Interviewer: The target is flavodoxin: MSTPNTSGSSVLVAYYSAQGHTRMVAEAIAQALGADTFVLTPAEPYSEADLDYNDPGSRVSKEHDDPDSRNVKLVSTTPDGFADYRTVLIGYPVWWDEASWVLDDFVRQNDFSGKTVVPFCTSYSAPVGTSASRLAALATTGDWQPGTRLEAAAGTSAIGAWLRRIGVE

The starting nanobody, numbered sequentially, is: EVQLLESGGGEVQPGGSLRLSCAASGFTVSTSALSWYRQAPGKQREWVSVILKNGDTAYAESVKGRFTISRDNAKNTLYLQMSSLRAEDTAVYYCAKITVEKSEPRYYWGQGTLVTVKP

In silico complex, binder last:
Amino acid sequence: MSTPNTSGSSVLVAYYSAQGHTRMVAEAIAQALGADTFVLTPAEPYSEADLDYNDPGSRVSKEHDDPDSRNVKLVSTTPDGFADYRTVLIGYPVWWDEASWVLDDFVRQNDFSGKTVVPFCTSYSAPVGTSASRLAALATTGDWQPGTRLEAAAGTSAIGAWLRRIGVE
Amino acid sequence: EVQLLESGGGEVQPGGSLRLSCAASGFTVSTSALSWYRQAPGKQREWVSVILKNGDTAYAESVKGRFTISRDNAKNTLYLQMSSLRAEDTAVYYCAKITVEKSEPRYYWGQGTLVTVKP
């Protein structure tokens, strides 16, 4: 299938971060767990103008308005050693109360059988809603946990407490 | 050592065509995501096109239908075929290799090749 991962970690944090908030949380999680990271990188990059959801002409607004335009290609959909991870945390910003559709190809293209999948999102204003359910439906495999909203400003202590509560350690 | 060397730039009339080349060394073009970017005088560098490992391509709206990205694995070279050129296509064109590493993607850049579309 894929090249074995070289770190020996059984935990992966895969994430997309539009403006840095998800990256901050994902890095704190990876540090706490000793996890590998995998940054989901759109093949067509989003500029700051593309991310302006207040501009109806922006790329993200057009993608919101036309779901057929949401087929965001990624530079790479699958990290080396993906088969060896037992736990995959998936981090994303919330766009219009849903998981960013940048995640869609990652979850669609990979086999999560035998893995625990832990979604987390960052948002200033919107609750997590049903965003994890949409991603789980696209993946069709994996033991998906309920989604969790995490504050970008959450400290390492709050993240550690969360990880203990969900049993990831 | 990853190296990228662009060539093929020059002056053309509006409506003309050019083919840019990017000779790669230190990696195999078929195993990497490769992009073209451009930077007009006084402007920020902007994305033009990408070709992914599996051969899928994507283009900026401003160049769709006019530009074609491709690669030649035997020559280890990336190409950008440009047609129907316009004055706004005037820029230094850069090729880039994109790798996904921990925390953020890493880009490797060439030196650039100048394309000038005459008025």

Designer: All structures and binding changes here come from computational prediction, not laboratory measurement.

Interviewer: The first mutant combines V50A in CDR2 with I98L in CDR3. V50 rests on target A43, and I98 on target V75. What happens?

Designer: The pair is predicted to be deleterious, so the starting design remains the baseline. L98 still meets V75, but A50 hardly reaches A43, and contacts shift along CDR3. Lost packing at position 50 may contribute, though the substitutions aren't separated.

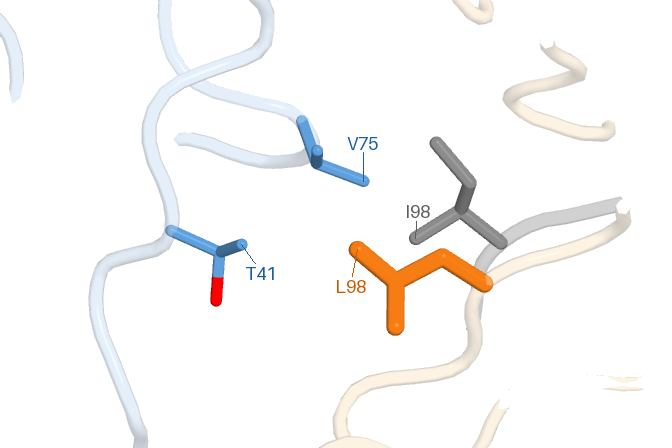
I98L beside target T41 and V75, with the old side chain gray, the new one orange and target residues blue. These views use one predicted model apiece and draw its polar contacts as dashes; some don't hold up in repeat predictions, and the text doesn't count them.

Interviewer: What about D56A in CDR2, where the aspartate just grazes target K73?

Designer: That is predicted to be deleterious. Alanine makes no lasting target contact. Even a glancing aspartate may offer the lysine a useful negative charge.

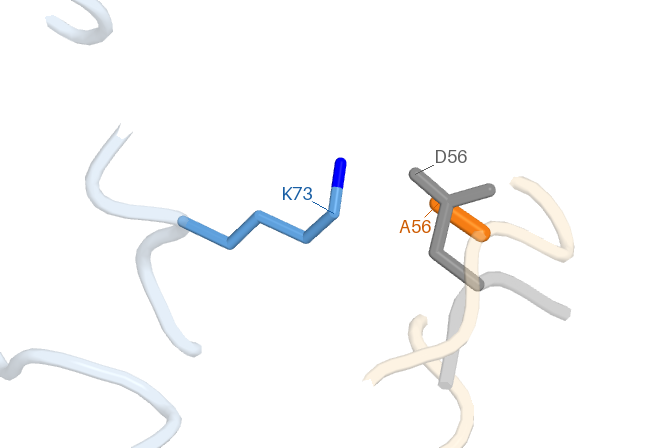
D56A near target K73.

Interviewer: In CDR3, P105 lies against target V39 and T41. How does P105Y fare?

Designer: It is predicted to be beneficial and becomes the baseline. Tyrosine keeps the V39 contact and loses T41, so the contacts alone don't explain the gain. Its broad ring may cover this patch better.

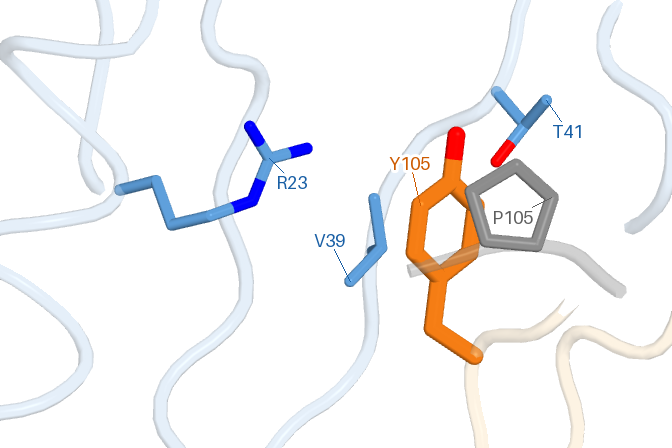
P105Y with target R23, V39 and T41.

Interviewer: E101 in CDR3 sits near target D80, another negative charge. What does E101I do?

Designer: The prediction is strongly deleterious. Isoleucine only brushes target T37, while binder K102 gains packing against target D36. Removing the apparent repulsion isn't enough, perhaps because this position prefers a polar side chain.

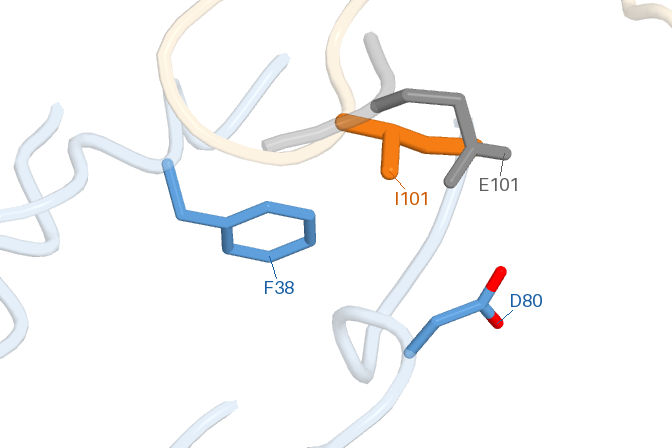
E101I with target F38 and D80.

Interviewer: Take V50M with T57D in CDR2. V50 touches target A43, while T57 has no stable contact.

Designer: Together they are predicted to be strongly deleterious, and the binder can't be placed reliably. Methionine might crowd A43, or the aspartate might disturb the loop.

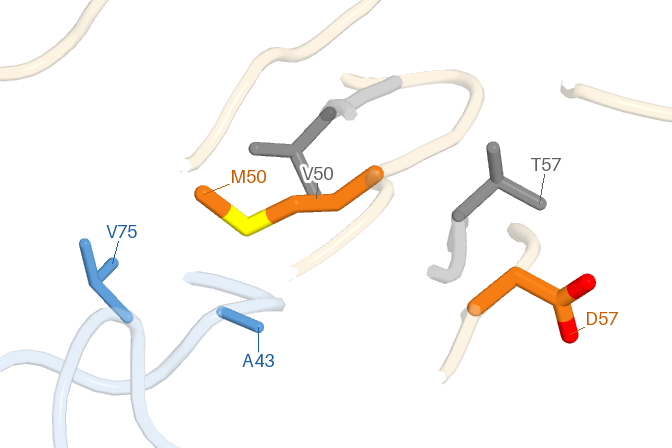
V50M and T57D with target A43 and V75.

Interviewer: And S103N with Y105F in CDR3? S103 skims target D36 and T37, and Y105 rests on target V39.

Designer: This mutant is predicted to be strongly deleterious, with no trustworthy binding arrangement. Phenylalanine lacks only tyrosine's hydroxyl, but the bulkier asparagine could equally be responsible.

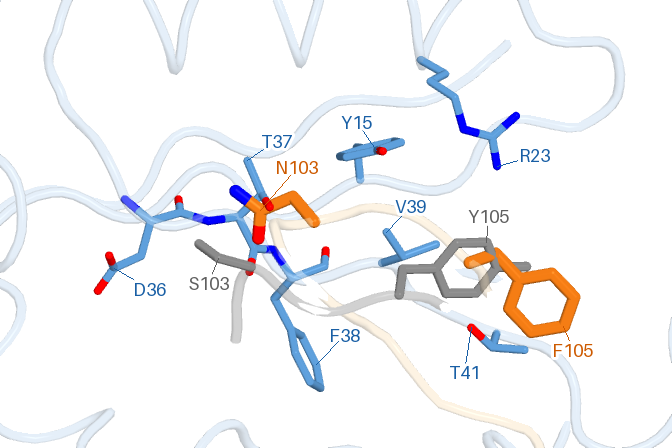
Y105F and S103N laid onto the earlier design's pose, near target D36, T37 and V39.

Interviewer: In CDR3, K102 forms a salt bridge with target D36, and Y105 contacts target V39. What about K102Y with Y105W?

Designer: A strongly deleterious effect is predicted, and the pose becomes uncertain. Tyrosine can't replace lysine's charge, and tryptophan may be too large, so either could contribute.

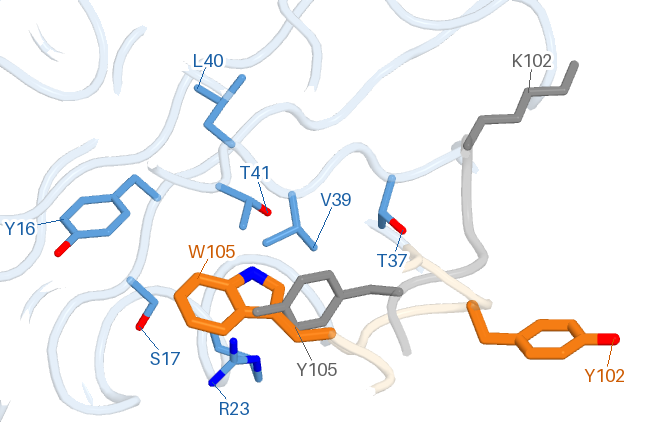
K102Y and Y105W laid onto the earlier design's pose, near target R23, T37 and V39.

Interviewer: What if Y105E alone replaces the ring on target V39?

Designer: It is predicted to be strongly deleterious. Glutamate hydrogen-bonds to target T41, but the V39 packing disappears, as does binder K102's salt bridge to target D36. The new polar contact apparently can't compensate.

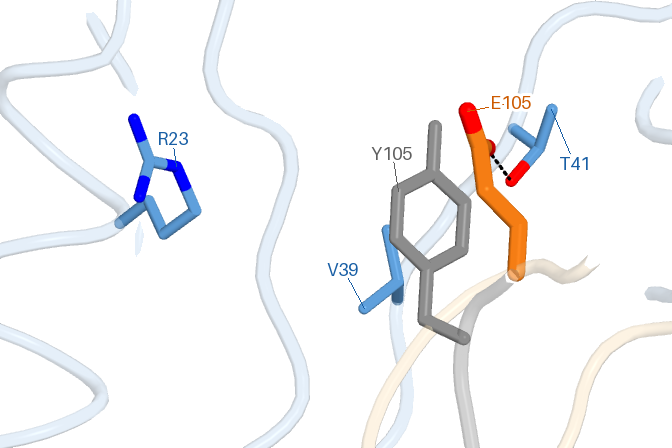
Y105E with target R23, V39 and T41.

Interviewer: Consider E101Y with Y107E, both in CDR3. E101 is near target D80, and Y107 has no persistent target contact.

Designer: The combination is predicted to be strongly deleterious. Without a dependable pose, contacts offer no explanation, though relocating a charge and a ring could reshape the loop.

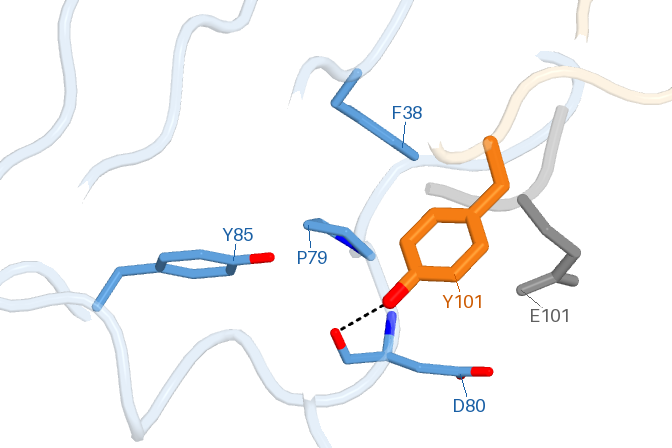
E101Y with target F38, P79, D80 and Y85.

Interviewer: How about Y105S, putting serine where tyrosine meets target V39?

Designer: Serine is predicted to be strongly deleterious, leaving the binder's placement unresolved. It is probably too small and polar to cover the valine.

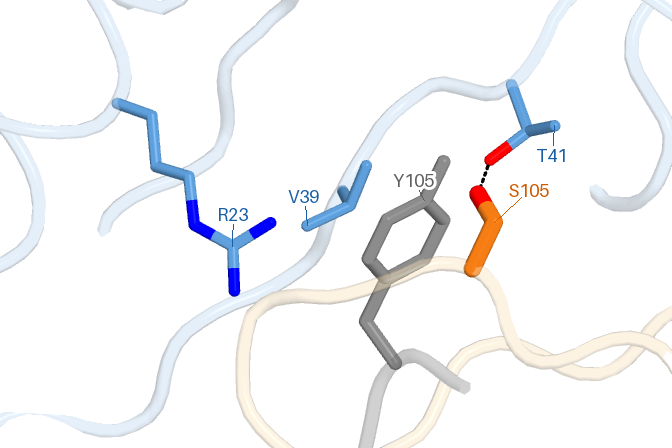
Y105S with target R23, V39 and T41.

Interviewer: L52 in CDR2 lies against target A43 and K73, and binder K102 pairs with target D36. What follows from L52I with K102Y?

Designer: They are predicted to be strongly deleterious, with no convincing pose. Isoleucine branches closer to the backbone and may fit differently. Both mutants containing K102Y fare badly, which suggests the salt bridge matters, but neither isolates it.

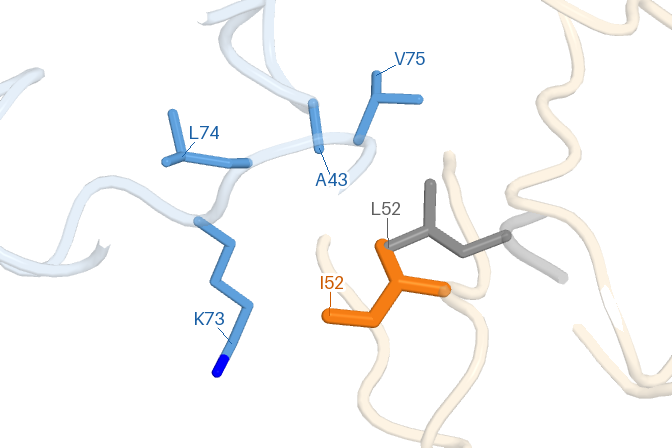
L52I with target A43, K73, L74 and V75.

Interviewer: And Y105V, exchanging the ring on target V39 for a small hydrophobic group?

Designer: That is predicted to be deleterious, though less so than serine or glutamate. Valine still touches V39, so nonpolar packing seems to preserve part of what tyrosine provides.

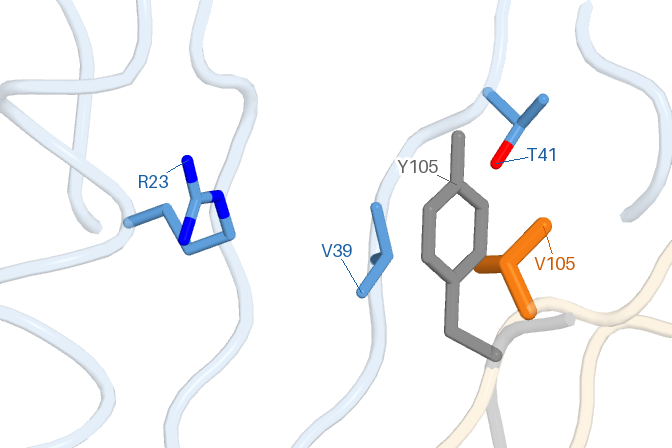
Y105V with target R23, V39 and T41.

Interviewer: Neither N54 nor A58 in CDR2 holds a target contact. What do N54D and A58L do?

Designer: The pair is predicted to be beneficial, and both join P105Y in the baseline. L58 now reaches target K73, while D54 makes no consistent contact. Leucine plausibly suits the lysine's hydrocarbon stem, and aspartate might help through longer-range attraction, but neither can take the credit alone.

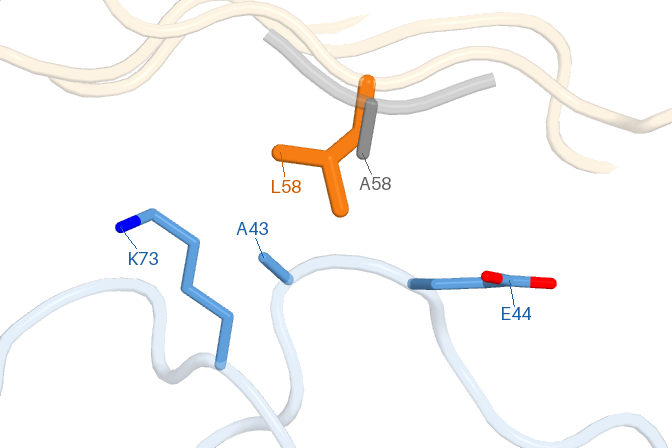
A58L with target A43, E44 and K73.

Interviewer: In this baseline, binder Y105 touches target R23 as well as V39. How does Y105V fare here?

Designer: Again it is predicted to be deleterious. Valine keeps V39 but misses R23, probably because it is too short. Binder S103 gains a hydrogen bond to target T37, while binder L52 loses its packing on target K73.

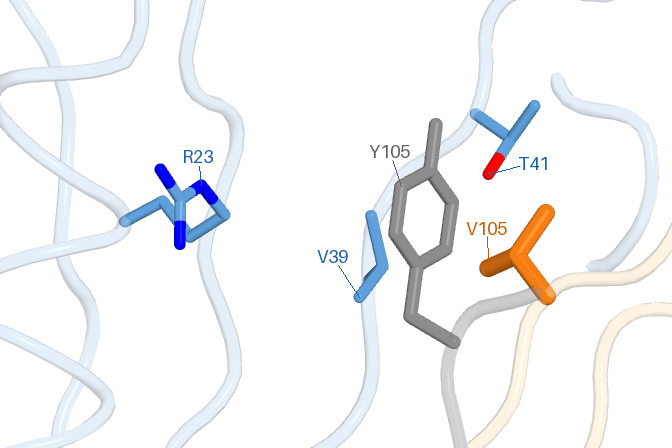
Y105V beside target R23, V39 and T41.

Interviewer: And E101I on this baseline, where the glutamate still neighbors target D80?

Designer: The prediction remains strongly deleterious, with isoleucine making only a glancing contact with target T37. Glutamate may support the loop's shape or solvation, but the contacts don't reveal why it is preferred.

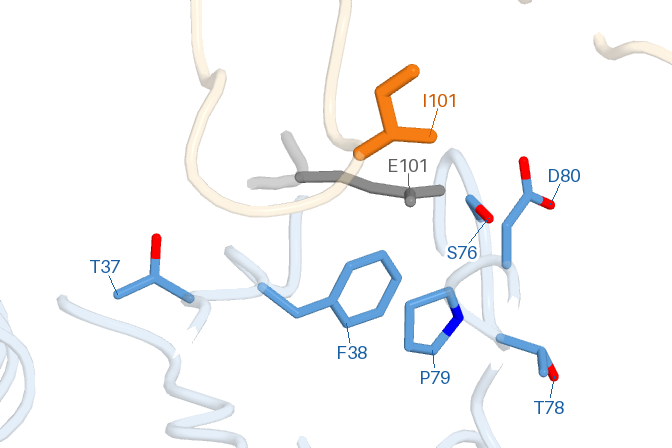
E101I with target T37, F38 and D80.

Interviewer: Suppose S30R accompanies Y105V. S30 in CDR1 has no regular target contact, and Y105 lies on target R23 and V39.

Designer: This mutant is predicted to be deleterious. R30 finds no stable partner, V105 retains only V39, and binder S103 again hydrogen-bonds to target T37. It resembles Y105V alone, suggesting that arginine doesn't make up for the missing ring.

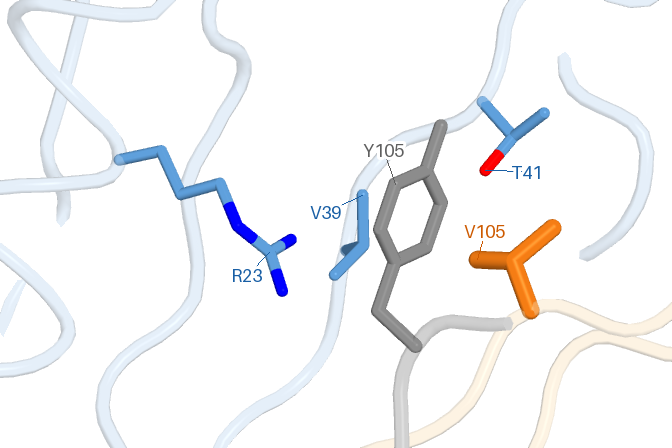
Y105V near target R23, V39 and T41.

Interviewer: What about K53S in CDR2, where the lysine has no sustained contact with the target?

Designer: It is predicted to be deleterious. Serine doesn't engage the target either, although binder L52 gains contact with target V75. The contacts don't account for the loss, which may be an indirect effect on the loop.

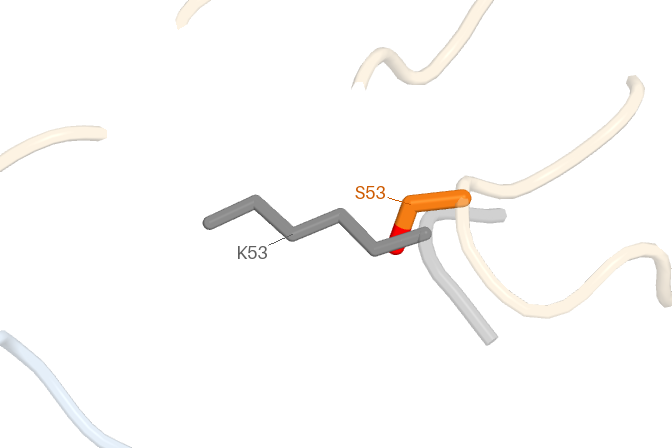
K53S, with no target residue close enough to draw.

Interviewer: Which design is best overall?

Designer: The one carrying N54D, A58L and P105Y. Together they are predicted to be strongly beneficial relative to the start, and the interface is modelled with confidence. Its sequence is: EVQLLESGGGEVQPGGSLRLSCAASGFTVSTSALSWYRQAPGKQREWVSVILKDGDTLYAESVKGRFTISRDNAKNTLYLQMSSLRAEDTAVYYCAKITVEKSEYRYYWGQGTLVTVKP

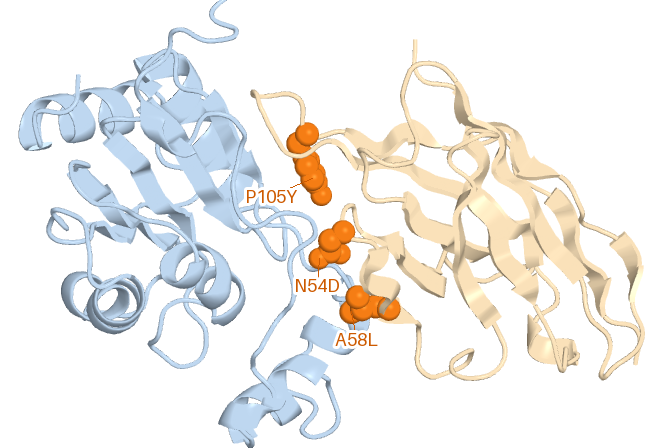
The final complex, with the target pale blue, the binder pale orange and side chains that differ from the start as orange spheres.

Interviewer: What does this target want from a binder?

Designer: The predictions favor tyrosine at binder position 105, covering target R23 and V39. They also favor surrounding target K73 with the binder's nonpolar L52 and L58, plus D56 for a salt bridge. Binder V50 and L52 cover target A43. Framework W47 rests on target E44 and P45, and binder V100 on target F38, though no substitution tests those two binder positions.

The predictions argue against valine, serine or glutamate at binder position 105, while phenylalanine and tryptophan appear only in unfavorable pairs. They favor keeping the binder's K53, D56 and E101, and more tentatively V50 and K102. Neither a missing contact nor a nearby like charge is reason enough to replace a residue.